A minibinder against a class I SAM-dependent methyltransferase

A phenylalanine sits at the end of a target helix, among tyrosines, a methionine and other phenylalanines that together form a broad nonpolar surface. The target is a class I SAM-dependent methyltransferase from Bacteroidota, and the binder is an 87-residue helical protein. All structures here are computed, and every outcome comes from scoring a predicted interface, not from measurement.

Target sequence: MHEETLKEMARQLRQPHGEHAAEVGERMNKGNQEINLLTIQTLDAQANDVILEIGMGNGFFVKDILSLAPAIHYIGCDFSEPMVEAAILLNKEFINNSQAKFFVASADALPFESPTFNKVFTVNTIYFWDNPASVLHELKRVLKPQGQLLIAIRPKEIMEQYAFTQYGFTMYTKEDLSLLLEENGFKIIQAIEAQEPDQEINGETIKVGSLIICAEKA

Starting binder: DDDDEMSDEELEALVYKMTRAFSAYLKGNPGNEAVEEFIELLEEAVEALLNGDDDKVEEIFDEMNEHLDENPEIADVFEEILGFIFQ

Predicted structure:
Amino acid sequence: MHEETLKEMARQLRQPHGEHAAEVGERMNKGNQEINLLTIQTLDAQANDVILEIGMGNGFFVKDILSLAPAIHYIGCDFSEPMVEAAILLNKEFINNSQAKFFVASADALPFESPTFNKVFTVNTIYFWDNPASVLHELKRVLKPQGQLLIAIRPKEIMEQYAFTQYGFTMYTKEDLSLLLEENGFKIIQAIEAQEPDQEINGETIKVGSLIICAEKA
Amino acid sequence: DDDDEMSDEELEALVYKMTRAFSAYLKGNPGNEAVEEFIELLEEAVEALLNGDDDKVEEIFDEMNEHLDENPEIADVFEEILGFIFQ
Repeated sequence: MHEETLKEMARQLRQPHGEHAAEVGERMNKGNQEINLLTIQTLDAQANDVILEIGMGNGFFVKDILSLAPAIHYIGCDFSEPMVEAAILLNKEFINNSQAKFFVASADALPFESPTFNKVFTVNTIYFWDNPASVLHELKRVLKPQGQLLIAIRPKEIMEQYAFTQYGFTMYTKEDLSLLLEENGFKIIQAIEAQEPDQEINGETIKVGSLIICAEKA
Repeated sequence: DDDDEMSDEELEALVYKMTRAFSAYLKGNPGNEAVEEFIELLEEAVEALLNGDDDKVEEIFDEMNEHLDENPEIADVFEEILGFIFQ
């Protein structure tokens, strides 16, 4: 069952411009787009905001962030050199206009002065943080007074549908994430939970949901 | 039909997300050489995609498919990670 599906998906990967590649791309865009766009909407970016994104991947949503208000300055960090390179290529226009910058950096050792940012956000990265407290200390350090942190995740009840998440992944309920932030110097301002359309993978229904926690530097 | 094609950017993002998830899986399964090899293939694929080296991308994807055929446990993880990525 899954082996045949994996062979078909791997075949789709071999044909980046193939006609059947659209099925993979459409599903990926739909899920990623909803949580990312909801997070970007929740940012409530203001004119002249300096905004840091942690783990922006190839920077696909940078254009959406920059459109929220005039004179936004976007900075993206990702641990992956290839992803930073991809983000630079995709967003050349915004770099040339001094609207965006990208850095290869680990989230626990950010190359920025204290304080710098009005807002910091990250989508689907917290599961991979080896030391969440170290990362949160850096995010708090680079945020300006009254600066806001948004963390968007798939909550534990969504993530645990996959057996692989039992290894090397840290999953969070709303309560787990709220406590982690409060213990590390943030005050919770808002929590948004959204149910997204179910997906079917290999004949199984997979529930999809998102949690966005907005916190203020305490 | 252009609307039906996965863009190069979409494919790069897919391979990158796959790489991150497998790297996390390896941390929970240290010393698994089959997982280590698959991660190397994923990293090479990202680089080839960024360089626009279509021949190299095709070669790497063929190797990935062969690796998945030879390693059913990795194929199982690949399917689950695809499901996670598509959320």

That phenylalanine is the target's F164, and the binder's fourth helix lies against it. The binder's first helix runs past the target's D78 and F128, and its C-terminal residue reaches the target's R154 and Y162. Each round mutates the template, meaning the best design so far.

Round 1 makes L50V/Q87L. Binder L50, in the second helix, rests on the target's P82 and A86, while the terminal Q87 lies against target R154, Y162 and V208 and hydrogen-bonds to Y162. The pair is predicted to stabilize the complex and becomes the template. V50 adds contact with target E85. L87 gives up the bond to Y162 but keeps a backbone bond to R154 and stays against Y162 and V208. Those neighbors plausibly suit a nonpolar side chain, though either mutation could be responsible.

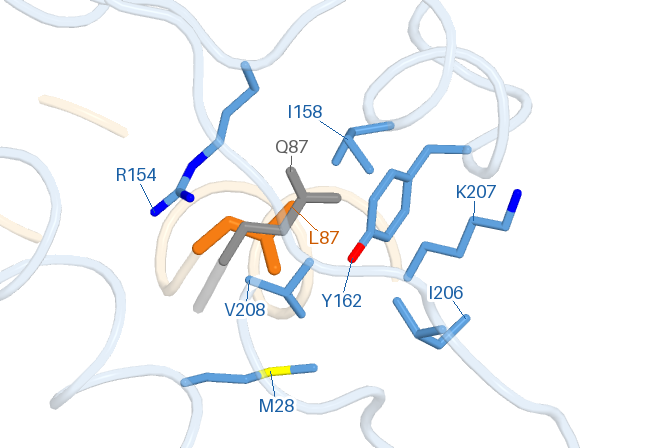
Q87L near target R154, Y162 and V208, with the old side chain gray, the new one orange and target residues blue. Here and below, any dashes link polar atoms that lie close in one sampled model; the description keeps to bonds found in a majority of the models.

Round 2 tries F61M/F86I/L87I. In the template, binder F61 of the third helix touches target T5, F86 touches target M28, and L87 sits by target Y162 and V208. The score is essentially unchanged, and the template stays. The binder shifts, carrying I87 into the target's aromatic cluster around Y127, F128, F164 and F169. M61 adds target M9, and the backbone of I86 now bonds to target R154. The new burial may simply offset the packing left behind.

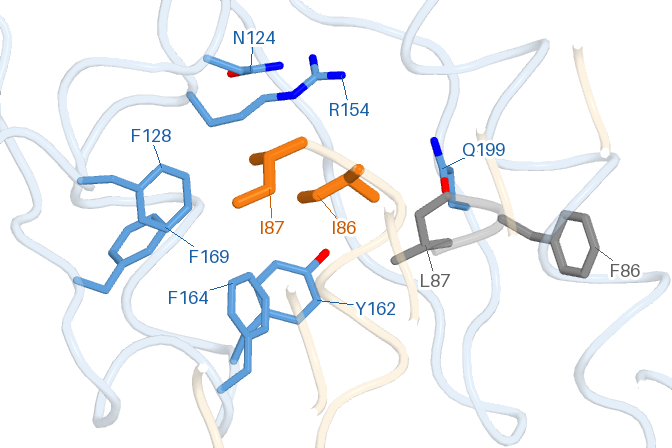
L87I and F86I, with the old binder laid onto the new pose, near target F128, R154, Y162 and F164.

Round 3 tests E9Y in the first helix, where the glutamate lies against target L90 and bonds through its backbone to target N58. Expected affinity holds level, so the mutation is not kept. The tyrosine preserves both contacts and reaches target F60 as the pose shifts. A backbone bond is available to either residue, which may explain the tolerance.

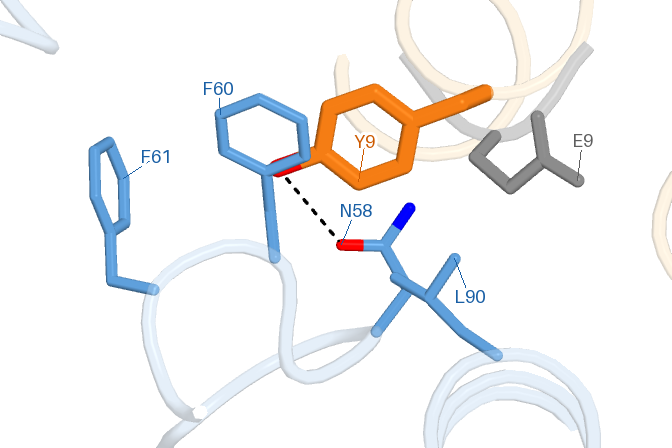
E9Y beside target N58, F60 and L90.

In round 4, E47P replaces a second-helix glutamate that only grazes target P82. Predicted stability is about the same, and the template stands. The proline settles against P82, a small gain perhaps canceled by the strain proline brings to a helix.

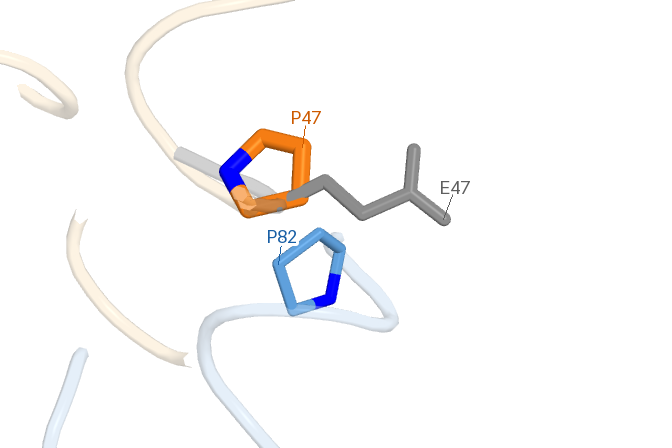
E47P beside target P82.

Round 5 combines E80Q/F86M/L87M. Binder E80 lies against target Y162, A163 and F164 and bonds to the backbone of the latter two. F86 contacts target M28, and L87 target Y162 and V208. This design is superior by the score and is carried forward. Q80 retains the backbone bonds without a charge. M86 adds target R27 and a backbone bond to Q199. M87 extends its packing to target R154 and I158 and forms a main-chain bond with N32. Flexible methionines probably fit this uneven surface well, but the three mutations share the credit.

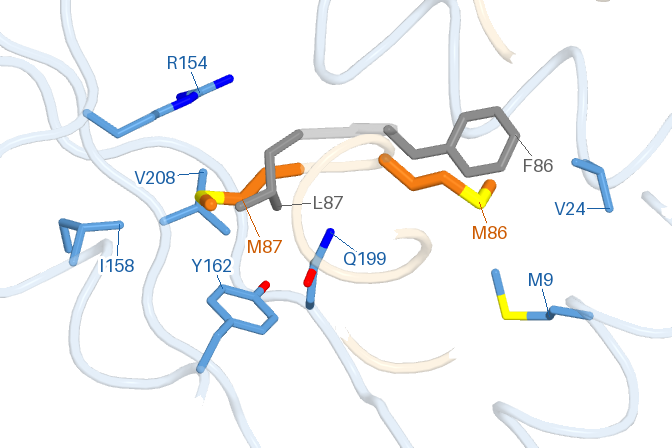
L87M and F86M among target V24, R154, I158, Y162, Q199 and V208.

Round 6 removes one carbon with I85V, at a fourth-helix position that barely reaches target N32. The change is expected to enhance affinity and enters the template. The backbone of V85 bonds to N32, and elsewhere binder L11, A75 and F78 gain contact with target L13, H2 and L6, respectively. The smaller side chain may let the binder settle against the target's N-terminal helix.

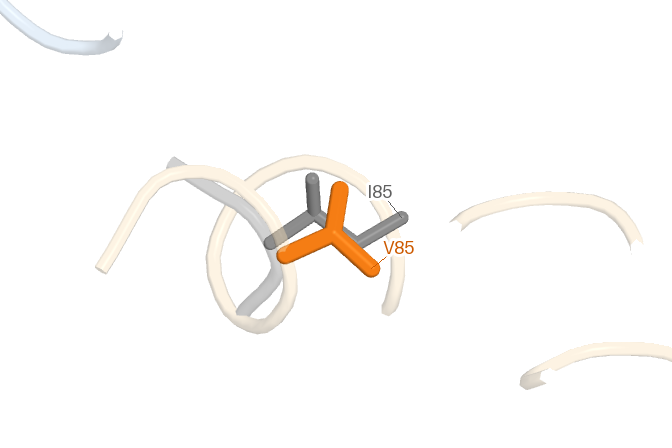
I85V, with no target residue close enough to be drawn.

Round 7 alters two aromatics, F61L/F78W. Binder F61 now rests on target M9 and A10, and F78 on target L6, all in that N-terminal helix. The pair is predicted to destabilize the complex severely and is discarded. L61 has no steady hold on the target, W78 touches L6 and M9, and binder E12 loses its bond to target N58. Leucine may be too short or tryptophan too bulky; the round cannot separate them.

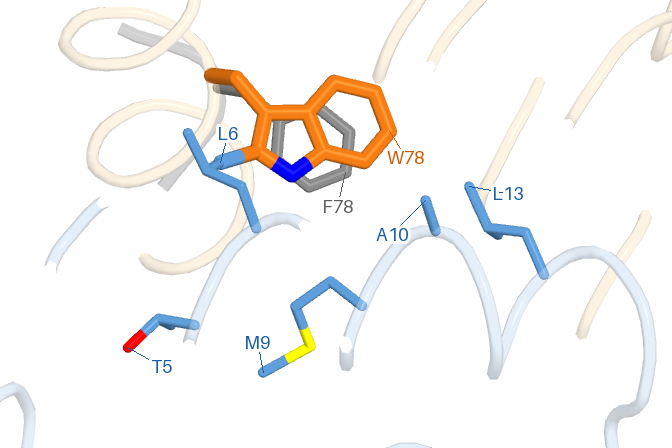
F78W against target T5, L6, M9, A10 and L13.

Round 8 makes V85F, replacing the binder valine whose backbone bonds to target N32. The result is far inferior by the score, and valine stays. F85 merely brushes target M28, and the N32 bond disappears, as do the backbone bond from binder G83 to target Y162 and the contact of binder Y25 with target F164. With valine ahead of isoleucine and far ahead of phenylalanine, bulk here seems to disturb the seating of nearby residues.

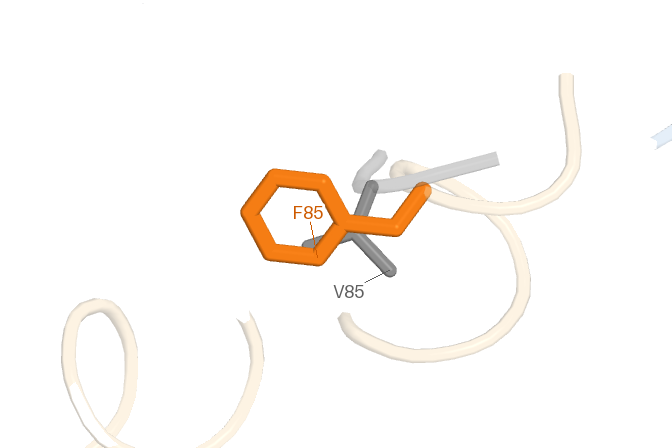
V85F, with no target residue near enough to appear.

Round 9 introduces D2N/A21M/N29V. Binder D2 has no steady partner, A21 in the first helix scarcely reaches target F128 and F169, and the loop residue N29 skims target Y167. The combination is predicted to stabilize the complex and becomes the template. M21 lies against target F128, F164 and F169, and binder Y25 also gains F169, while N2 and V29 remain as detached as their predecessors. Filling the space beside the rings is the likeliest explanation, although A21M is not tested alone.

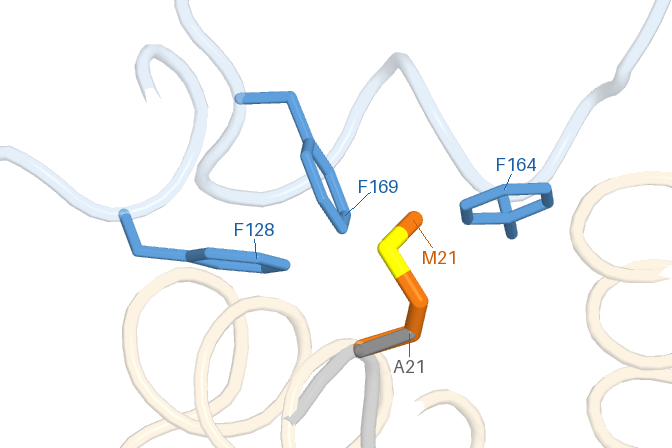
A21M facing target F128, F164 and F169.

Round 10 shortens three side chains with E9D/L82V/F84L. Binder E9 touches target L90 and N58, L82 grazes target T5, and F84 nestles among target Y127, R154, M159, Y162 and F164. The set is expected to reduce affinity and is dropped. D9 loses L90, V82 has no lasting contact, and L84 no longer reaches Y127 or R154. Binder M21 also parts from target F164. Leucine probably underfills the aromatic pocket, though the other mutations may contribute.

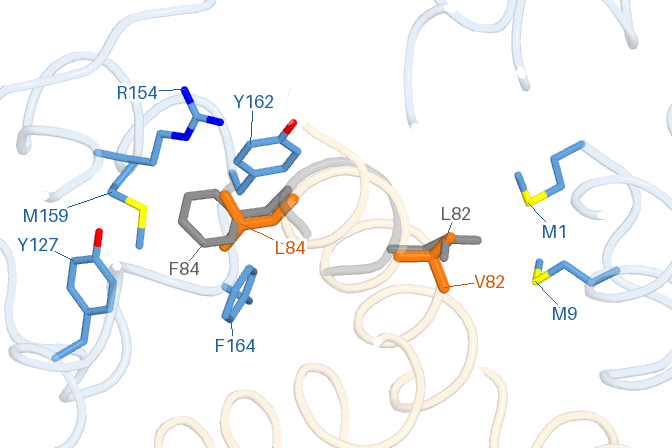
F84L and L82V, with target M9, Y127, R154, M159, Y162 and F164.

Round 11 tests D69Y, at a third-helix aspartate close to the like-charged target E3. The score hardly moves, and the template is retained. The tyrosine finds no steady partner. Any repulsion it removes is presumably weak at this edge of the interface.

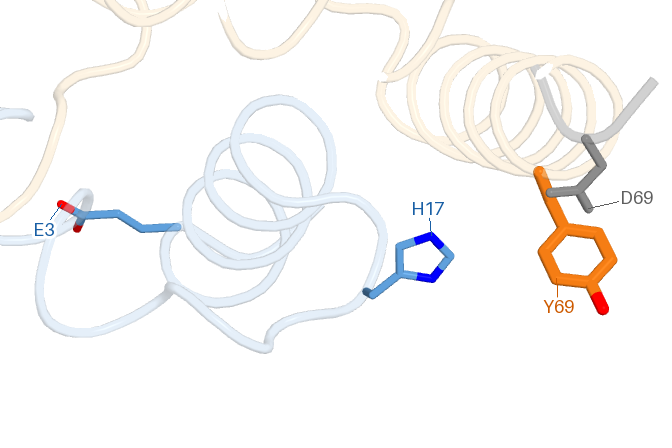
D69Y near target E3 and H17.

Round 12 pairs M6L/M87N. Binder M6, in the N-terminal loop, touches target G25, and M87 lies against target R154, I158, Y162 and V208, with a main-chain bond to N32. The variant is inferior by the score and is set aside. In a shifted pose, L6 adds target V24. N87 hydrogen-bonds to Y162 and, through its backbone, to R154, but loses I158 and N32. The polar bonds may not repay the lost packing.

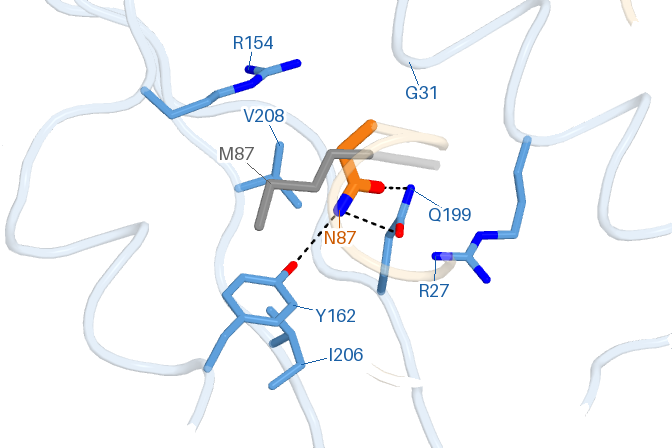
M87N near target R154, Y162, Q199 and V208.

Round 13 makes Y16I/M21F/F78W. Binder Y16, in the first helix, lies against target G57, D78, S80 and M83 and hydrogen-bonds to D78. M21 contacts target F128, F164 and F169, and F78 contacts target L6. Together the mutations are predicted to destabilize the complex, so none is kept. I16 touches only target P82 and M83, F21 keeps the methionine's partners, and W78 adds target H2. Losing the tyrosine's bond to D78 is a plausible cost, but W78 also appears in the unfavorable round 7.

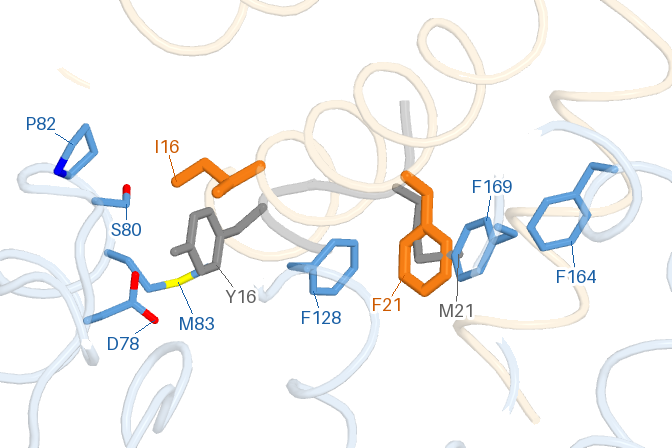
Y16I and M21F, with target D78, S80, P82, M83, F128, F164 and F169.

Round 14 applies M87N alone, replacing the methionine that rests on target R154, I158, Y162 and V208. It is expected to reduce affinity sharply, and the template is unchanged. N87 keeps the main-chain bond with target N32 and bonds to R154, Y162 and Q199, yet packs only against V208. Several contacts of the binder's first helix also lapse. A short amide pays to shed its water and covers little nonpolar surface, which likely outweighs its hydrogen bonds.

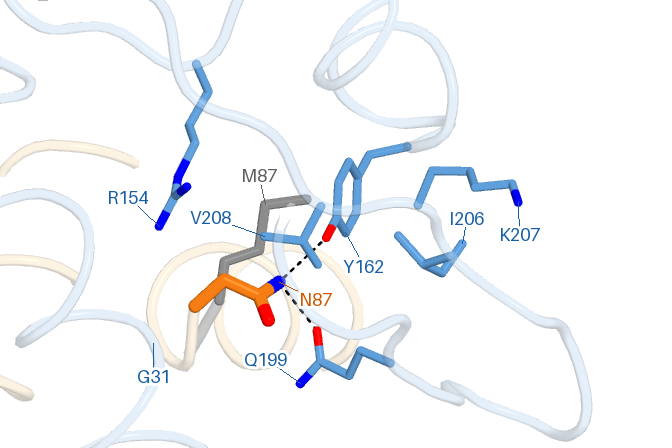
M87N among target R154, Y162, Q199, I206 and V208.

Round 15 joins E9L/M87N, changing the binder glutamate at target N58 and L90 and the methionine beside target I158 and Y162. The pair is inferior by the score and is not adopted. L9 reproduces the glutamate's contacts, while N87 bonds to target R154 and Q199 and again packs only against V208. The asparagine is the probable cause. The contacts do not explain why the loss is milder than with M87N alone.

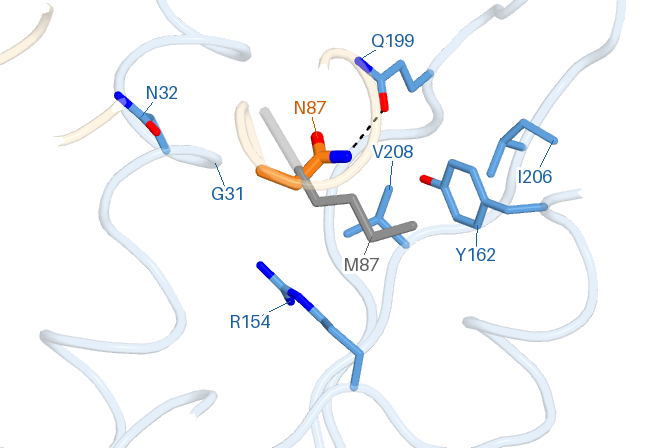
M87N with target N32, R154, Y162, Q199 and V208.

Round 16 tries D4G/N65A. Binder D4 has no steady contact, and N65 in the third helix touches target E3 and K7. Predicted stability is much the same, and the template stays. G4 hovers near target G25 and its neighbors, and A65 keeps only E3. Both positions appear peripheral.

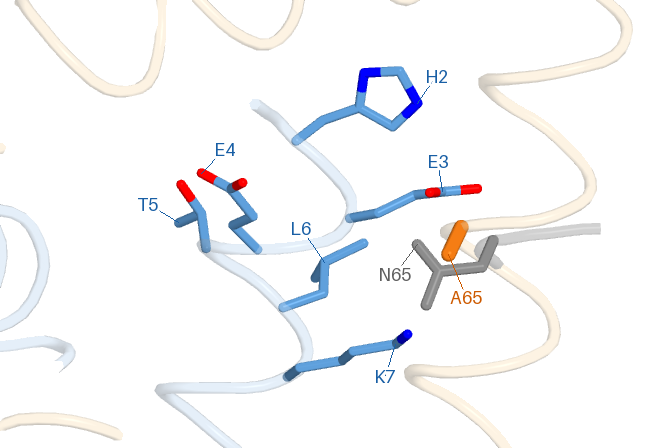
N65A beside target E3 and K7.

The best design overall is the template from round 9, far superior to the start by the score and with a confidently predicted interface. It carries D2N/A21M/N29V/L50V/E80Q/I85V/F86M/Q87M.

Final binder: DNDDEMSDEELEALVYKMTRMFSAYLKGVPGNEAVEEFIELLEEAVEALVNGDDDKVEEIFDEMNEHLDENPEIADVFEQILGFVMM

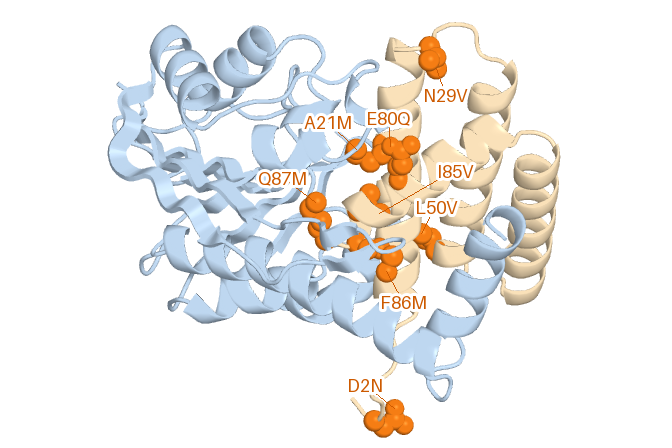
The whole final complex, with the target pale blue, the binder pale orange and side chains that differ from the start as orange spheres.

The predictions favor a binder that covers the target's aromatic cluster, from Y127 and F128 to Y162, F164 and F169, with nonpolar side chains: phenylalanine at binder position 84 and methionine at 21. They favor a long nonpolar residue at 87, against target I158, Y162 and V208, and a small valine at 85. The best design also holds target D78 with Y16, the target's N-terminal helix with F61 and F78, the backbone of target A163 and F164 with Q80, and target V24 and R27 with M86. Support for these positions, as for 21 and 84, comes only from combined mutations.

The clearest things to avoid are asparagine at binder position 87 and phenylalanine at 85, with tryptophan at 78 and shorter side chains at 16, 61 and 84 also suspect. Changes at the rim, at 4, 47, 65 and 69, make little computed difference. In these models, close nonpolar fit appears to count for more than added hydrogen bonds.